# Tuning a minibinder against a bacterial antibiotic biosynthesis monooxygenase

The starting design was a helical, 76-residue minibinder aimed at a bacterial antibiotic biosynthesis monooxygenase. All structures and effects here were computed, and none was confirmed by experiment.

Target: MPVLITAVVAGQTQEGYEQTMHALQPLLEQATGFIAHGAGMSPEGWRVFEIWETQAQASEFFAKHIHPNLPAGVTPKRTYLELHNLMVRPWPGSGHSLAGEATRTPPA

Starting binder: MSEREEEALEAVFAAIKYYLKNPKRLKRYLEYLDDEQGPAFKKFLEKNGVDYEDLAKMPPEEAQRVMRRLYRIYLR

The binder's first helix lay along the target's Q55–K64 helical stretch. Its second helix met target F62, H67 and T75, and the following loop reached target R78 and Y80. Every substitution below was made in the binder, and each candidate was compared with the parent sequence, meaning the best design up to that point.

## Y18V

Y18, in the first helix, hydrogen-bonded to target E60 and rested against E60 and K64. Due to Y18V, the predicted interaction was reinforced, and the candidate became the parent sequence.

Valine sat against target A63 and K64, while binder K17 lost its salt bridge to E60. A compact hydrophobic group probably fitted this patch better than a ring.

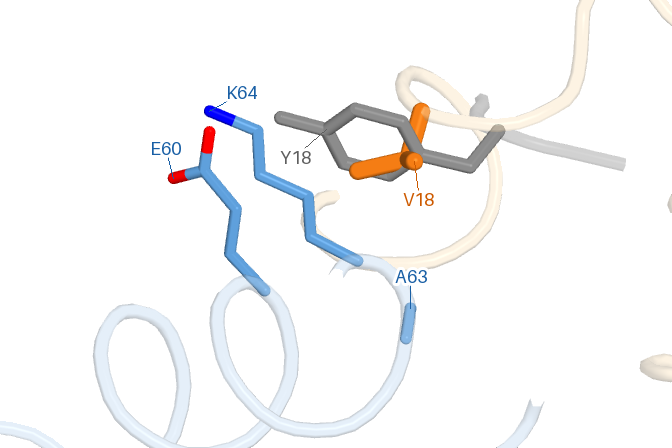
Y18V near target E60, A63 and K64, with the old side chain gray, the new one orange and target residues blue. Dashes in these pictures mark polar contacts in a single prediction; the description keeps to bonds found in a majority of the models.

## E7F and V18I

Both positions were in the first helix: E7 lay near the similarly charged target E82, and V18 touched target A63 and K64. The computed binding call for the pair was a large loss, so neither was kept.

No reliable bound arrangement emerged. Added bulk at either position could have been responsible.

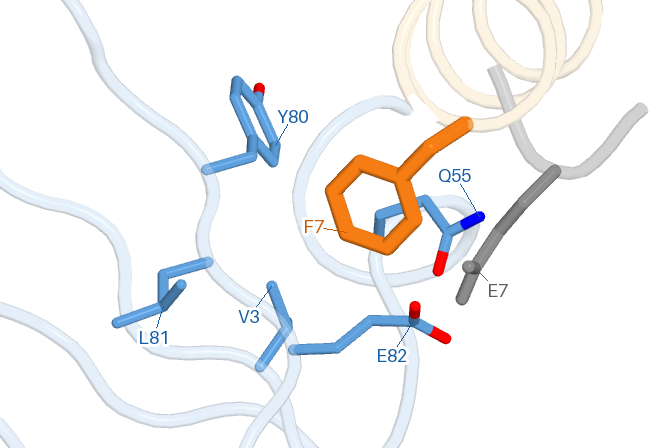
E7F with target V3, Q55, Y80, L81 and E82.

## E10V

E10, also in the first helix, leaned on target A56. E10V came out as affinity-reducing in the prediction and was dropped.

Valine only grazed A56, and binder D34 stopped packing against target Y80. Valine's branched side chain favors helices less than glutamate does, which may have mattered here.

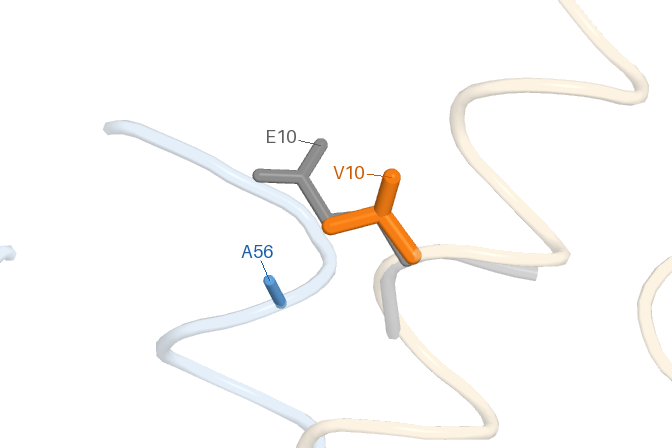
E10V beside target A56.

## V18F

V18 still occupied the patch formed by target A63 and K64. With V18F swapped in, the candidate ended up a weaker predicted binder, and valine stayed.

Phenylalanine contacted target E60 and K64, much as tyrosine had. Both rings missed A63 and both trailed valine, suggesting a preference for a small side chain that could settle against it.

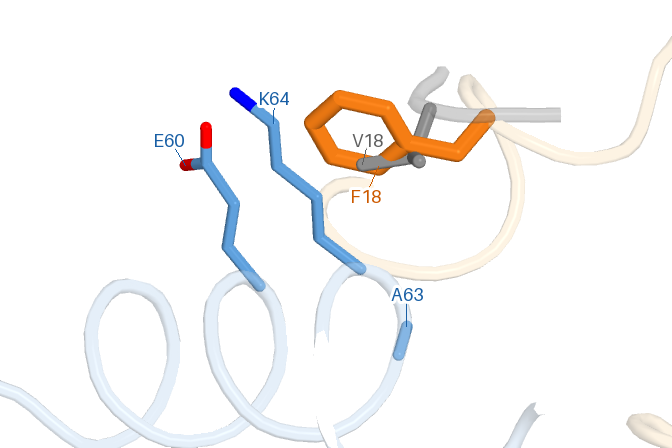
V18F with target E60, A63 and K64.

## Y19F

From the first helix, Y19 packed against target A63 and hydrogen-bonded to its backbone. Following Y19F, modelled affinity was roughly maintained, and the parent sequence stood.

Phenylalanine gave up the hydrogen bond but touched target A63 and H67, while binder A15 lost contact with target S59. The ring apparently mattered more than its hydroxyl.

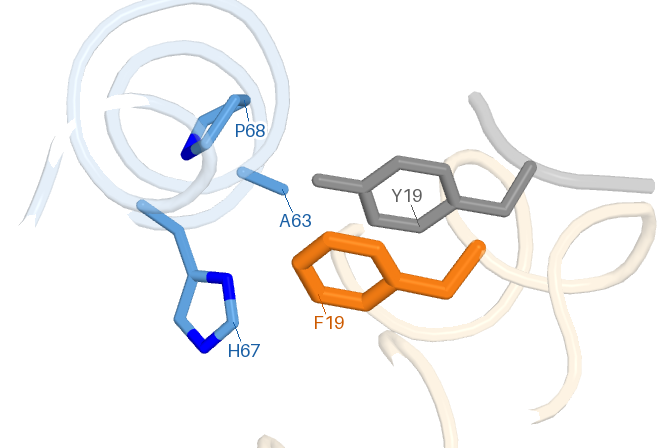
Y19F with target A63, H67 and P68.

## E3R and E10A

Near the start of the first helix, E3 had no consistent target contact, while E10 rested on target A56. Predicted binding after both substitutions was better than that of the parent sequence, and both were carried forward.

R3 formed a salt bridge with target E82, and A10 merely brushed A56. The new charge pair was a plausible benefit, as was alanine's preference for helices, but neither substitution was tested alone.

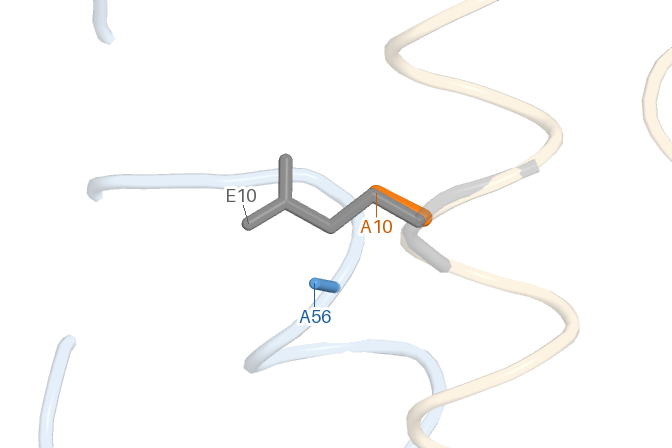
E10A beside target A56.

## R4V

R4, in the first helix, hydrogen-bonded to the backbone of target Y80. R4V undermined the computed interaction and was discarded.

Valine had no lasting contact with the target. Binder E36 picked up a hydrogen bond to the Y80 backbone, but binder Y29 came away from target F62 and H67, and D34 from Y80. A short, nonpolar residue may have suited this polar edge poorly.

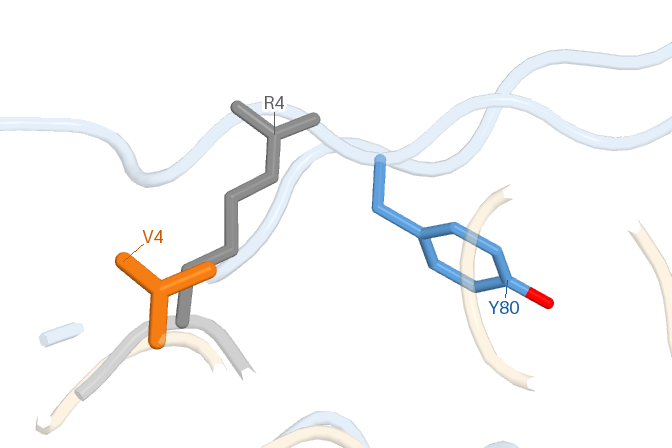
R4V near target Y80.

## A8G

A8, in the first helix, only just reached target Q55. The predicted binding call for A8G was a loss, so the parent sequence kept alanine.

Glycine grazed Q55 too, but contacts shifted elsewhere. Binder A11, Y32 and Q37 gained interactions, while R4 and D34 lost theirs with target Y80, and Y29 left target F62. Glycine's flexibility may have unsettled the helix.

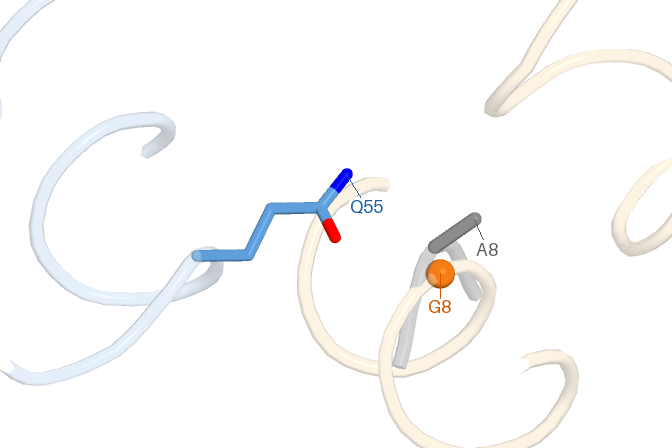
A8G beside target Q55.

## R28D

R28, in the second helix, lay against target H67. The prediction marked R28D as affinity-enhancing, and it entered the parent sequence.

Aspartate made only light contact with target H67 and T75. Binder Y19 now packed against H67 while Y29 left it, and A11 met target A56. R4 and Y19 lost their hydrogen bonds to the target backbone. Removing the long arginine may have let the binder reseat around H67.

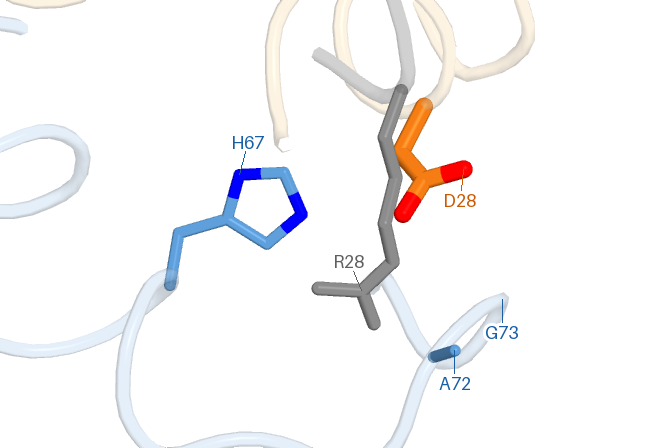
R28D with target H67, A72 and G73, with the old binder superimposed on the new pose.

## A8G with D28 in place

In the updated parent sequence, A8 still barely reached target Q55. Swapping in glycine left a weaker predicted binder, and the substitution was set aside.

The glancing Q55 contact remained, but binder A15 lost target S59, and binder Q37 lost its hydrogen bond to Q55. Again, the cost looked indirect.

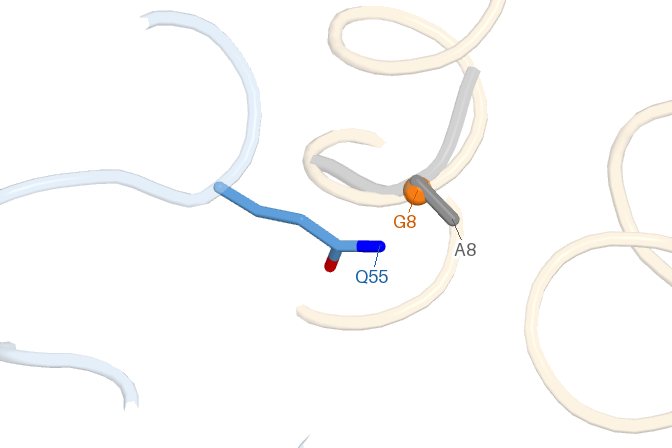
A8G near target Q55.

## A11L

A11, midway along the first helix, nestled against target Q55 and A56. Following A11L, predicted affinity decreased sharply, so alanine was retained.

The complex could not be modelled with confidence. The two helices probably approached too closely here to leave room for leucine.

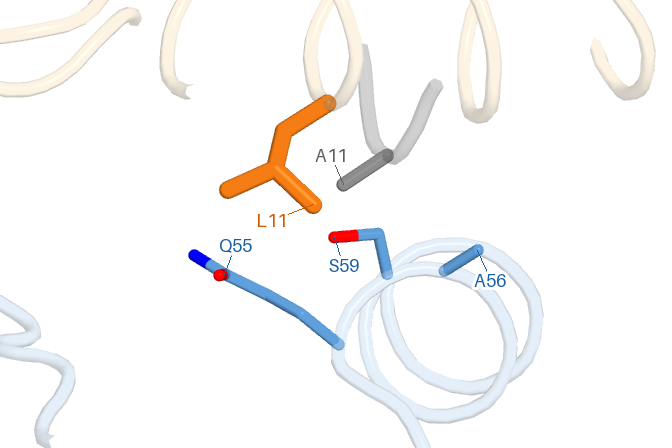
A11L with target Q55, A56 and S59.

## A8G and D34P

A8 skimmed target Q55, and D34, in the loop after the second helix, by now only skimmed target R78 and Y80. Computed binding after the pair was better than that of the parent sequence, and both were adopted.

G8 still hardly touched Q55, whereas P34 packed against R78 and Y80. Binder R4 gained a salt bridge to target E82, D28 settled on T75, and E36 hydrogen-bonded to the Y80 backbone, although A11 left A56.

Because A8G alone had been unfavorable in the same background, proline was the likely source of the gain. Its ring could both stiffen the loop and offer Y80 a nonpolar surface.

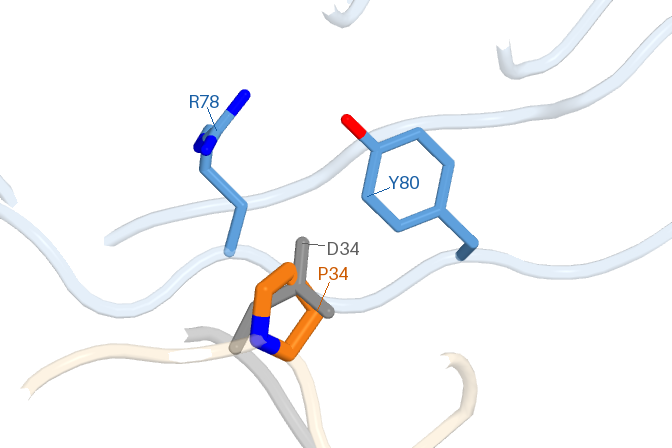
D34P with target R78 and Y80.

## A15M and M67L

A15, in the first helix, touched target S59, while binder M67, in the fifth helix, had no regular target contact. Together, the substitutions severely undermined the predicted interaction, and both were rejected.

M15 spread across target S59, F62 and A63, and L67 stayed off the interface. Binder K24 and R25 gained hydrogen bonds to the target backbone, but Y19, R25 and D28 lost packing against target H67, P68 and T75, respectively. Methionine may have wedged the surfaces apart, though an effect of L67 on the fold could not be excluded.

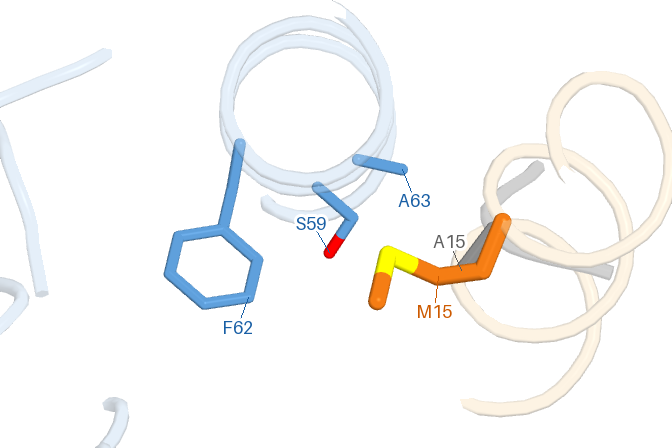
A15M with target S59, F62 and A63.

## Q64H

Binder Q64, in the fifth helix, made no sustained contact with the target. The computed binding call for Q64H was a gain, and it joined the parent sequence.

Histidine also stayed clear of the target. Binder R25 gained hydrogen bonds to the backbone of target H67 and L70, and Y29 regained F62, while D28 left T75. These contacts did not explain how such a remote substitution helped.

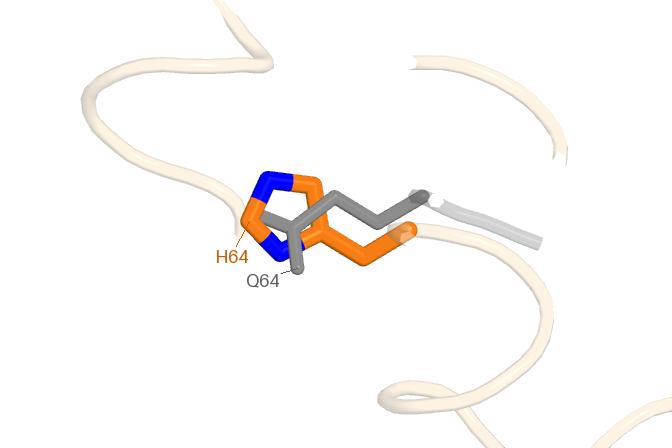
Q64H, with no target residue close enough to be drawn.

## V18L and E36K

V18 sat against target A63 and K64. E36, in the loop, packed against target T79 and Y80 and hydrogen-bonded to the Y80 backbone. The pair was predicted to be strongly affinity-reducing and was not kept.

No dependable pose was found. Leucine may have crowded position 18, or lysine may have disrupted the loop near the positively charged target K77 and R78. Their effects could not be separated.

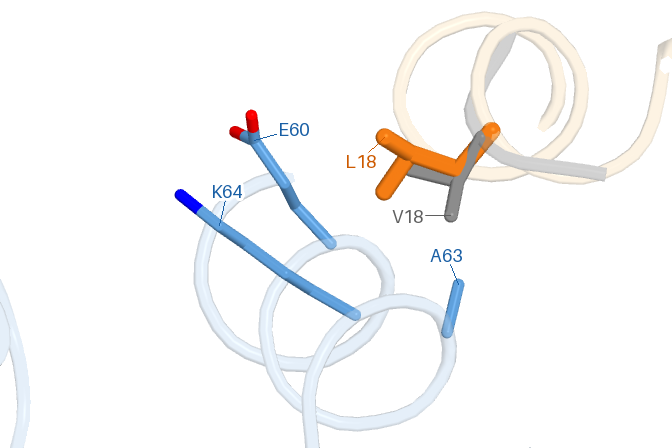
V18L with target E60, A63 and K64.

## R4E

R4 now formed a salt bridge with target E82. With R4E swapped in, the candidate was expected to bind about as well as the parent sequence, which remained unchanged.

E4 placed a negative charge near E82 at little apparent cost, perhaps because binder R3 was still available to pair with it. Since valine had fared worse in an earlier background, a long polar side chain may have mattered more here than its charge.

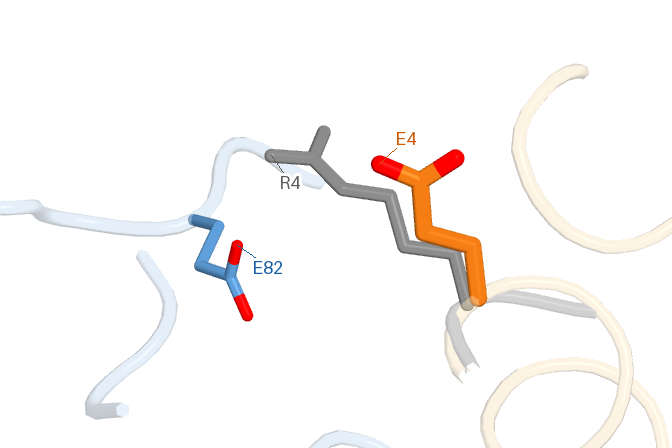
R4E beside target E82.

## The final design

The best design was the Q64H candidate, carrying E3R, A8G, E10A, Y18V, R28D, D34P and Q64H. Its modelled interface was confident, and its predicted binding was far better than the starting design's.

Final binder: MSRREEEGLAAVFAAIKVYLKNPKRLKDYLEYLPDEQGPAFKKFLEKNGVDYEDLAKMPPEEAHRVMRRLYRIYLR

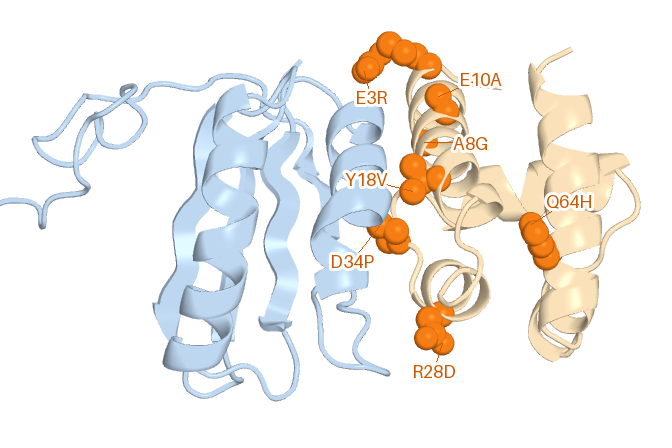
The final complex, with the target pale blue, the binder pale orange and side chains that differ from the start as orange spheres.

## What this target wants from a binder

Along the target's Q55–K64 stretch, the predictions favored small side chains: alanine at binder position 11, probably also at 15, and valine at 18. Position 19 accepted either tyrosine or phenylalanine against target A63 and H67. Nearby, aspartate was preferred to arginine at binder position 28, while R25 and Y29 held target H67 and F62, respectively.

At the target's K77–E82 stretch, the favored loop had P34 against R78 and Y80, D35 paired with K77, and E36 bonded to the Y80 backbone. Binder R3 and R4 complemented target E82, although the positive charge at position 4 seemed dispensable.

The predictions argued against leucine at binder position 11, aromatic rings at 18, valine at 4 or 10, and glycine at 8 on its own. Larger residues at 7 and 15, isoleucine or leucine at 18, and lysine at 36 also deserve caution, though each was tested only as part of a pair.